# Side-chain changes in a minibinder against an McjB domain protein

The target is the microcin J25-processing protein McjB C-terminal domain-containing protein from Bacillota.

Target sequence: MKLARKLRLLLGLDKTALLSYLEAFLLLGWARTLLFRKFSKVAPSLGERGQETGRESDSALTPSMWRVAHSIQTVSQYTPWDSKCLVRAIAGMKMLERRGIGSTLYLGTAKDEDGKLIAHAWLRSGSHYISGAEVMDRFVVVDKFAKSAGTRSITEVSHDW

Starting binder sequence: MTDKEFLEKAEKVAEKKPGDLTFEEAMEFAAYILGRRKDFKDPELRKLARRIWNKYAMGLTEEELDEADEQ

A model of the two together, with the target as the first chain:
Amino acid sequence: MKLARKLRLLLGLDKTALLSYLEAFLLLGWARTLLFRKFSKVAPSLGERGQETGRESDSALTPSMWRVAHSIQTVSQYTPWDSKCLVRAIAGMKMLERRGIGSTLYLGTAKDEDGKLIAHAWLRSGSHYISGAEVMDRFVVVDKFAKSAGTRSITEVSHDW
Amino acid sequence: MTDKEFLEKAEKVAEKKPGDLTFEEAMEFAAYILGRRKDFKDPELRKLARRIWNKYAMGLTEEELDEADEQ
């Protein structure tokens, strides 16, 4: 693929889409660093434990939710690091929070085809699944975190992540 | 190995780093103890598995653990 063709395609995107891709790139990187931080310190920042946000979707917010989902899915294919389901779910939740959109992050476990125990994370906002839904039916939910609509983002309150 | 012995072993490993598990380590720990929870025949051992997760991964206090167990 010619580099010049890629540049022309990128220049064809509107400003909001390009900013969302940059945001997704940075937040995927940030979320990946959380994998190496203490879980007990990071988990409370994901939201209210054991709670779920509502399943109704506001049609006015649906375009923003899909832009987040699309940006995470698209950019994770091009990062130089592995953007696992947990990384995508955390980054997606943060992008939604920054827009005042509530979401619920699920942690689940299952056995793979070899009998090995595995974990998965996925993200829901309203009636829509933002990331990780393709395999979620195989997993049993073991924990969940809800971040309500209108919650101030961590960026507005603190420099700590 | 019995389910009880399995949980006791898992707890001893977790005691080395109480509340210090990284996110990645916590996900492996969740798969290890909570992925087997439905296989436990004893409902009290299913509760114990959840309590070990709450204590060592989520960092709950003994008071919070007791409240969680009553649900």
């Amino acid at each position: 693929m010619k580099l010049a063709r890629k540049l022309r395609l990128l220049l064809g995107l509107d400003k909001t889409a390009l900013l969302s891709y940059l945001e997704a790139f940075l937040l995927l990187g940030w979320a990946r660093t959380l994998l190496f931080r203490k879980f007990s310190k990071v988990a409370p920042s994901l939201g209210e434990r054991g709670q779920e946000t509502g399943r109704e979707s506001d049609s006015a917010l649906t375009p923003s939710m899909w832009r987040v989902a699309h940006s995470i899915q698209t950019v994770s294919q091009y990062t130089p690091w592995d953007s696992k389901c947990l990384v995508r779910a955390i980054a997606g939740m943060k992008m939604l929070e920054r827009r005042g959109i509530g979401s619920t992050l699920y942690l689940g476990t299952a056995k793979d085809e070899d009998g090995k125990l595995i974990a998965h994370a996925w993200l829901r906002s309203g009636s829509h699944y933002i990331s990780g839904a393709e395999v979620m039916d195989r997993f049993v939910v073991v924990d969940k975190f809800a971040k309500s609509a209108g919650t101030r983002s961590i960026t507005e309150v603190s420099h700590d992540w | 190995m019995t389910d009880k012995e399995f949980l006791e072993k898992a707890e001893k490993v977790a005691e080395k780093k109480p509340g210090d598990l990284t996110f990645e380590e916590a996900m492996e720990f969740a798969a290890y103890i909570l992925g087997r929870r439905k296989d436990f025949k004893d409902p009290e051992l299913r509760k114990l598995a959840r309590r070990i997760w709450n204590k060592y991964a989520m960092g709950l206090t003994e008071e919070e653990l007791d409240e969680a167990d009553e649900q």

All structures and binding effects described here are computed predictions, not measurements.

## The binder's second helix and its surroundings

Step 1 grafts Y32R+G35N onto the starting binder, the first parent, and is predicted to loosen its grip on the target. Both positions lie in the second helix, where Y32 grazes target L117 and G35 sits lightly against target T109 and L117. The variant cannot be placed on the target with confidence, so its contacts are unknown. Either change could be responsible, and neither is kept.

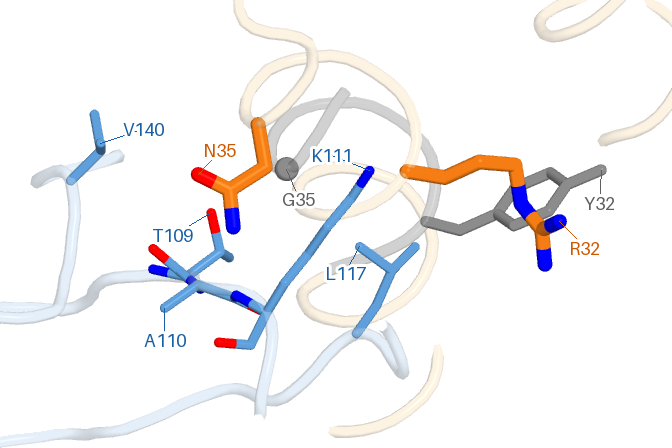
G35N and Y32R near target T109, K111 and L117, with old side chains gray, new ones orange and target residues blue. The close-ups each come from a single predicted structure, whose polar contacts are dashed; some don't hold up in repeat predictions, and the text doesn't count them.

Step 2 makes E15K+F29A, and in the model this variant seems to bind less strongly than the parent. Neither loop position 15 nor second-helix position 29 holds a steady target contact, before or after. Yet binder R50 loses its hydrogen bond to the backbone of target V142, and binder A57 stops resting against target F39. Removing a large ring may alter how the binder's helices sit together, though the charge reversal could also contribute. The parent stays.

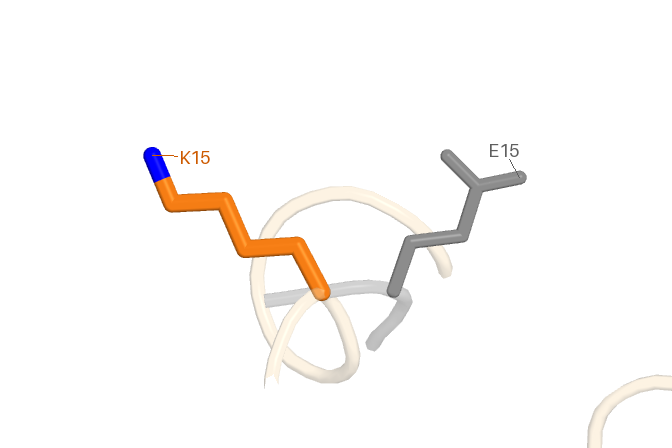
E15K, with no target residue near enough to draw.

In step 3, there is reason to expect that G35P makes binding much weaker. The glycine's light contact with target T109 and L117 gives way to a complex with no reliable arrangement. Proline lacks the backbone NH that a helix uses for hydrogen bonding, and its ring adds bulk, so distortion and crowding are both plausible. The change is dropped.

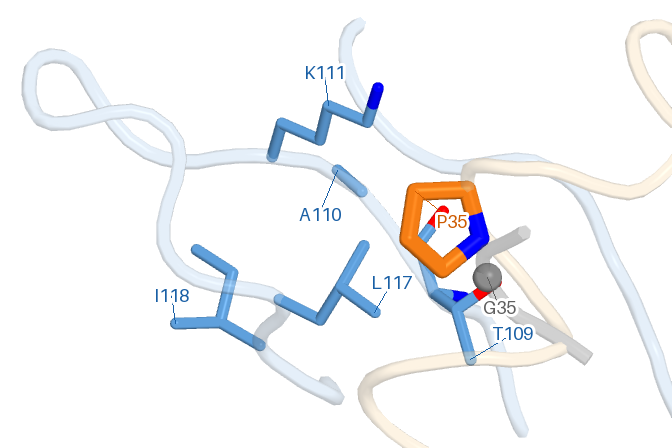
G35P laid onto the parent's pose, beside target T109, A110 and L117.

## Helix faces against target F39 and L117

Step 4 tries A57Y, and the variant's predicted grip is far looser than before. The parent's alanine, in the third helix, fits its methyl group against target F39. With tyrosine there is no dependable placement of the binder. An aromatic neighbor can suit phenylalanine, but this spot probably lacks room for another ring, and alanine stays.

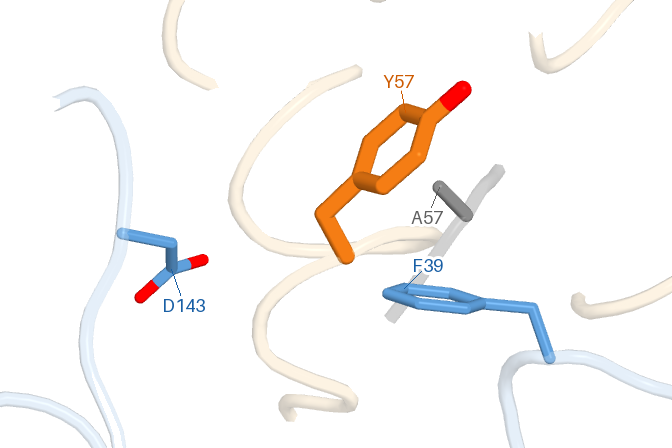
A57Y laid onto the parent's pose, beside target F39 and D143.

Step 5 grafts G35H+W53I onto the parent and greatly loosens its modelled grip. Binder W53, in the third helix, does two jobs: it lies against target F39 and hydrogen-bonds to target D143. An isoleucine side chain cannot make that bond, while histidine brings a ring to the position facing target T109 and L117. No trustworthy complex emerges to separate these effects, and the pair is discarded.

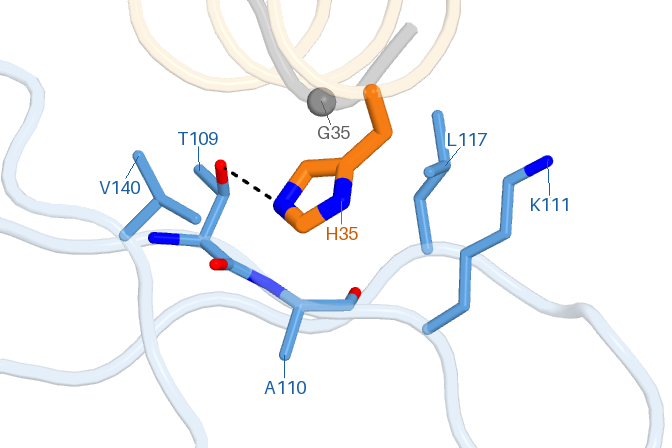
G35H near target T109, K111, L117 and V140.

Step 6 tests G35L alone, and the modelled variant seems to bind less strongly than the parent. Leucine might look like a natural partner for target L117, which the glycine only brushes, but the binder's placement becomes uncertain. Because leucine is comfortable in helices, crowding is a likelier explanation than a broken helix. Glycine remains.

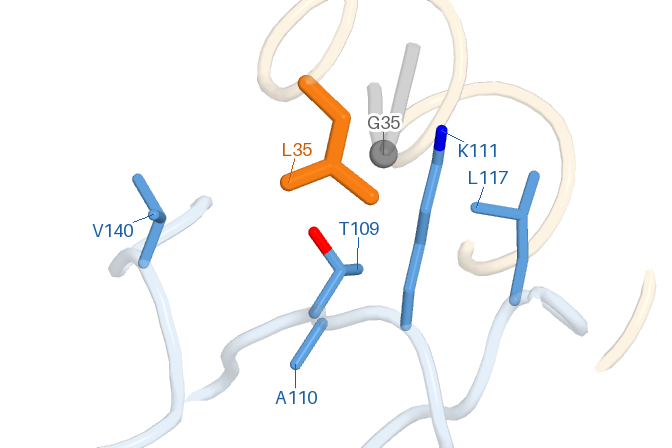
G35L near target T109, A110, L117 and V140.

## The binder's loop and the early turns of its second helix

In step 7, there is reason to expect that L21D makes binding much weaker. This loop residue hydrogen-bonds to target F39, backbone to backbone. Aspartate could in principle do the same, so that contact does not explain why the variant has no convincing bound arrangement. The new charge may be poorly accommodated, or the loop may change shape. Leucine is retained.

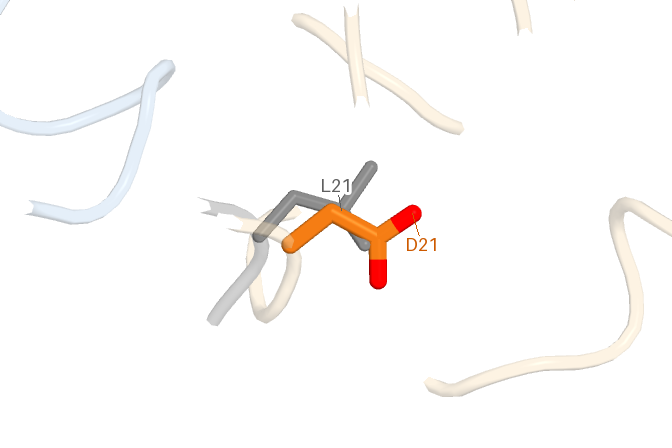
L21D, with no target residue close enough to show.

Step 8 makes A31G, and the predicted grip is essentially no tighter or looser than before. Binder A31, in the second helix, nestles against target L117 and I118, whereas glycine only skims target T109 and L117. The methyl group apparently contributes little, so a visible contact need not be an important one. The parent is unchanged.

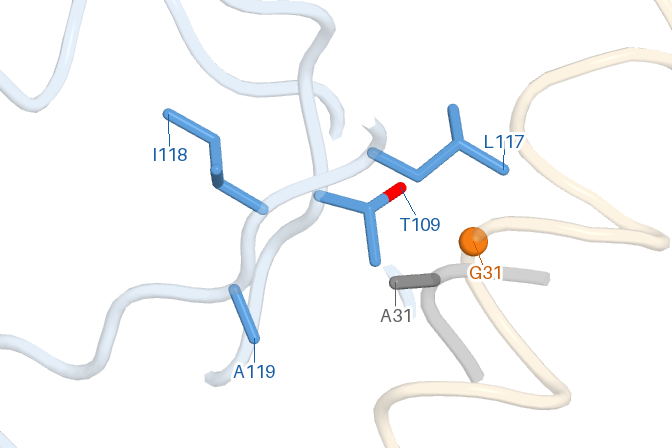
A31G beside target T109, L117, I118 and A119.

Step 9 grafts F23R+A30K onto the parent and is predicted to loosen its grip sharply. Binder F23, at the start of the second helix, fills a hydrophobic pocket made by target L34, L35, F39, V42, L86 and I90, while its backbone hydrogen-bonds to those of target L35 and R37. Binder A30 just reaches target T109. The variant cannot be positioned reliably and is set aside. Burying arginine's charge in that pocket would probably be costly, though the lysine may share the blame.

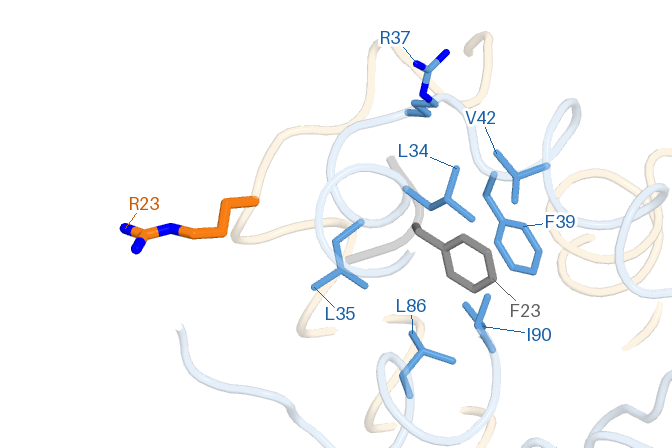
F23R laid onto the parent's pose, among target L34, L35, F39, V42, L86 and I90.

## The third helix beside target R49 and D143

Step 10 makes M58Y, and the modelled variant seems to bind far more strongly than the parent. Binder M58 lies against target F39, A43, R49 and F145. Tyrosine keeps the contacts with F39, A43 and R49, trades F145 for D143, and adds hydrogen bonds to target R49 and D143. Elsewhere, binder F23 loses contact with target L34.

Tyrosine probably suits this site because the surface is mixed: its ring can cover the nonpolar part while its hydroxyl, able to donate and accept hydrogen bonds, engages the polar edge. The M58Y variant becomes the parent.

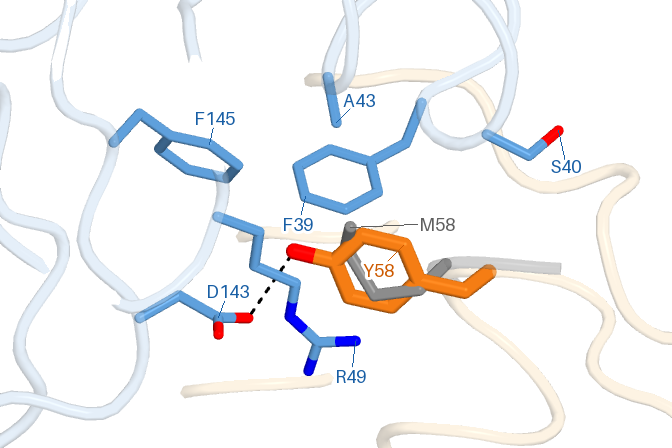
M58Y among target F39, A43, R49, D143 and F145.

## Edges near target K38, L117 and K111

In step 11, there is reason to expect that D20A+L21P makes binding neither appreciably stronger nor weaker. Alanine gives up the loop's salt bridge to target K38 and only grazes that lysine. Proline preserves the backbone hydrogen bond with target F39, which suggests that leucine itself is dispensable at position 21. Binder T22 and F23 gain contacts with target R37 and L107, respectively, and the backbone of binder G35 gains a hydrogen bond to target T109. These may offset the lost salt bridge, but the pair is not adopted.

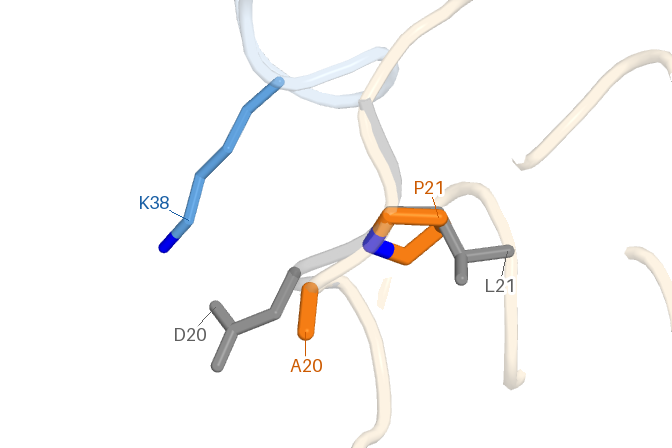
L21P and D20A near target K38.

Step 12 tries Y32K, and the predicted grip is far looser than before. The tyrosine has only a glancing contact with target L117, too little to explain the result, and the lysine variant has no reliable placement. Perhaps the ring supports the binder's own fold, or a positive charge is unwelcome here. Either would fit the setback involving Y32R in step 1. Tyrosine stays.

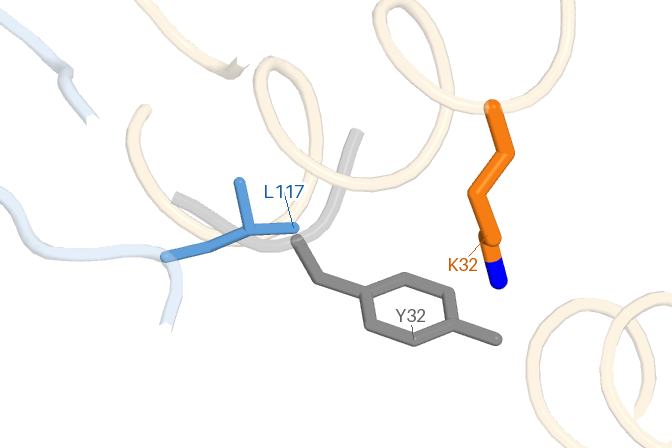
Y32K laid onto the parent's pose, next to target L117.

Step 13 grafts D20E+R37A onto the parent and improves its computed grip. Glutamate keeps the loop's salt bridge to target K38, with a side chain one methylene longer. In the second helix, alanine gives up the arginine's faint contact with target V141, and elsewhere binder R50 loses a salt bridge to target D143. Longer reach at position 20 or less positive charge at 37 might help, but the contacts show no clear cause and neither change is tested alone. Both join M58Y in the new parent.

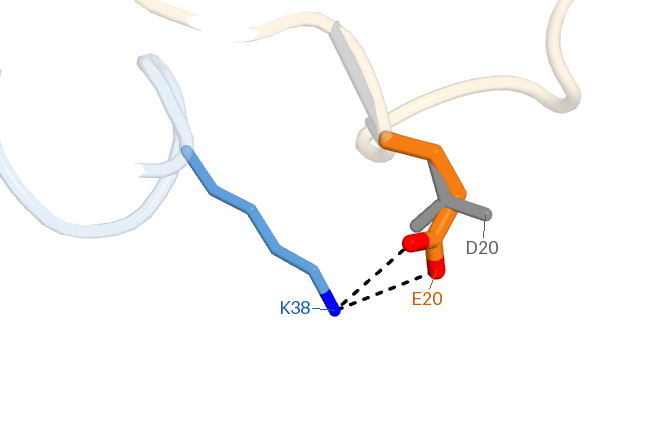
D20E beside target K38.

Step 14 makes I33V+D39K, and the modelled variant seems to bind about as strongly as the parent. Both positions are in the second helix, and 33 has no steady target contact with either side chain. At 39, a salt bridge to target K111 becomes a close approach of like charges. That this costs so little suggests a pairing screened by water, unless the valine compensates. Neither change is carried forward.

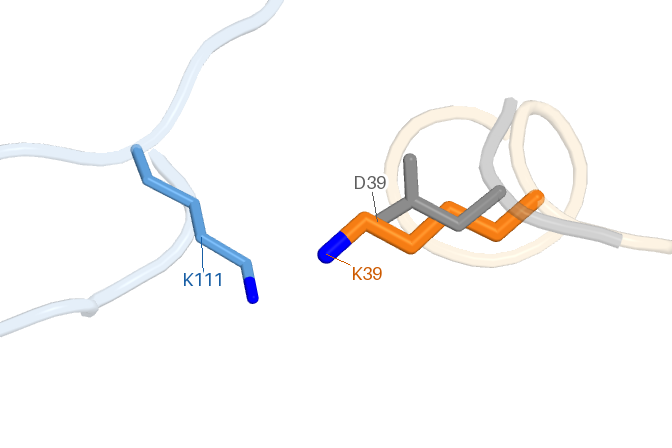
D39K beside target K111.

## Packing in and around the binding face

In step 15, there is reason to expect that L48R makes binding weaker. Neither leucine nor arginine at this third-helix position steadily touches the target, and the contact gained between binder Y58 and target F145 does not explain a decline. Leucine may help hold the binder's helices together in a way that a charged residue cannot. The parent stands.

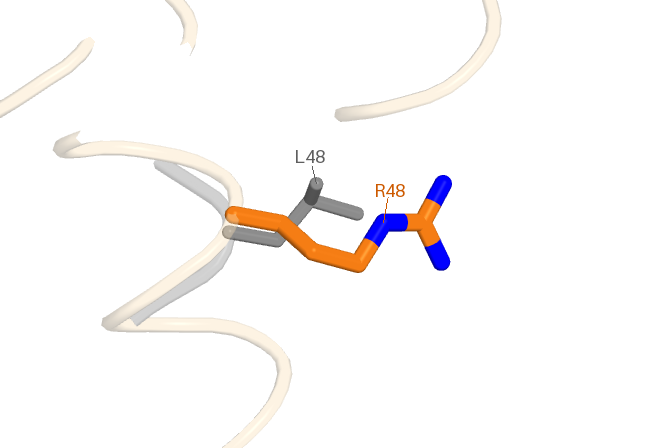
L48R, with no target residue within drawing distance.

Step 16 tries G19F+A31S, and the predicted grip is much looser than before. The backbone of loop residue G19 hydrogen-bonds to target S40, which phenylalanine merely brushes. Serine at 31 keeps contact with target L117, adds T109, and swaps packing against I118 for a hydrogen bond to its backbone. Binder A30 and W53 also gain contact with target V142.

However, binder F23 loses target I90, and binder E24 loses both its backbone bond to target L35 and its salt bridge to target K84. These losses cluster near the loop, hinting that it needs glycine's flexibility, although the two changes cannot be separated. Both are dropped.

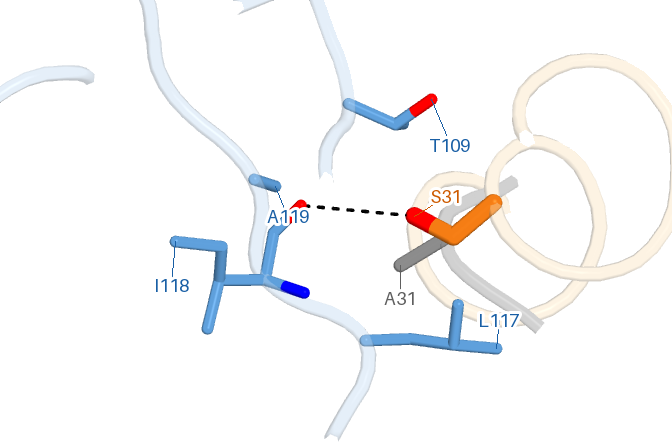
A31S beside target T109, L117, I118 and A119.

Step 17 grafts G35A onto the parent and leaves its predicted grip about unchanged. Alanine lightly touches target A110 as well as the glycine's neighbors, T109 and L117. Binder A30 and W53 gain contact with target V142, while binder R50 bonds to the backbone of target V141 and escapes the like charge of target R49. In exchange, binder E24 loses its salt bridge to target K84, and binder A31 leaves target I118. A methyl group apparently fits where larger groups do not, but the parent keeps glycine.

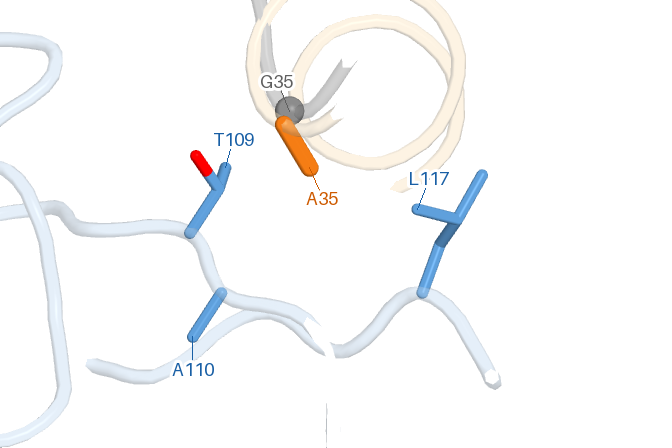
G35A beside target T109, A110 and L117.

## The third helix over target F39

Step 18 makes A57V, and the modelled variant seems to bind far less strongly than the parent. Valine still lies against target F39, but the backbone hydrogen bond that A57 makes with target S40 in this parent disappears, as does the salt bridge from binder D39 to target K111. Together with A57Y, this suggests that extra bulk prevents a close approach. Alanine is kept.

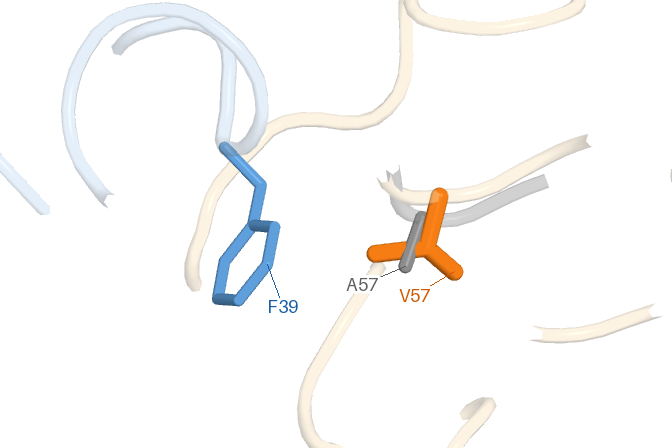
A57V next to target F39.

In step 19, there is reason to expect that I52F+Y58M makes binding much weaker. Binder position 52 has no steady target contact either way. Methionine at 58 regains target F145 but forfeits the hydrogen bonds to target R49 and D143. Binder M1 picks up target L117 and binder M27 picks up target L86 and H120, while binder F23 loses target L46. Given step 10, losing tyrosine is the likely main cause, though I52F may contribute. The pair is rejected.

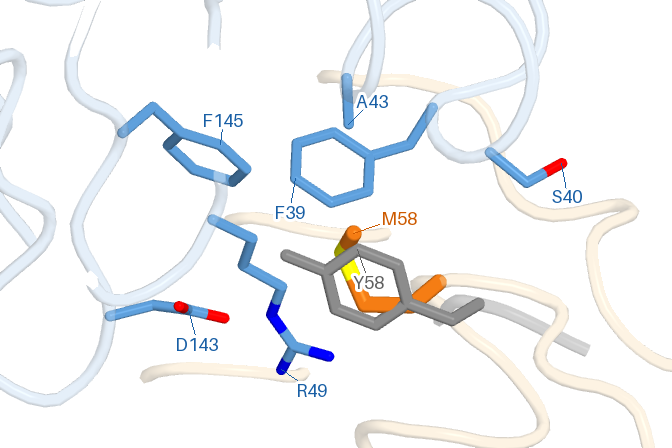
Y58M among target F39, A43, R49, D143 and F145.

## The whole interface

The best design is the parent established in step 13. It carries D20E+R37A+M58Y, has a confidently modelled interface, and is predicted to bind far more strongly than the starting binder.

Final binder sequence: MTDKEFLEKAEKVAEKKPGELTFEEAMEFAAYILGRAKDFKDPELRKLARRIWNKYAYGLTEEELDEADEQ

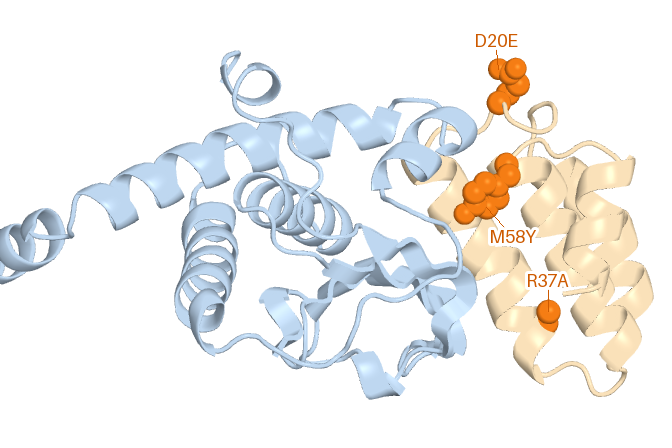
The whole final complex, with the target pale blue, the binder pale orange and the side chains changed by D20E+R37A+M58Y as orange spheres.

The predictions favor a binder that surrounds target F39 with nonpolar surface and hydrogen-bonds to the polar residues beside it. The clearest preference is tyrosine at binder position 58, reaching target R49 and D143, next to a small alanine at 57. The models also support phenylalanine at 23 for the pocket lined by target L35, V42, L86 and I90, and tryptophan at 53 to span target F39 and D143, though both are changed only in pairs.

Around this center, they favor glycine or alanine at binder position 35 and retaining tyrosine at 32. Glycine at 19, and glutamate at 20 together with alanine at 37, have support from paired changes. The salt bridges to target K38 and K111 appear more negotiable, as does the methyl group of binder A31.

The predictions argue against bulk at binder positions 35 and 57, proline at 35, aspartate at 21 and, more tentatively, a charge in the pocket that holds binder F23. They also disfavor positive residues in place of binder Y32 and L48, which make little or no contact with the target yet may support the shape that it recognizes.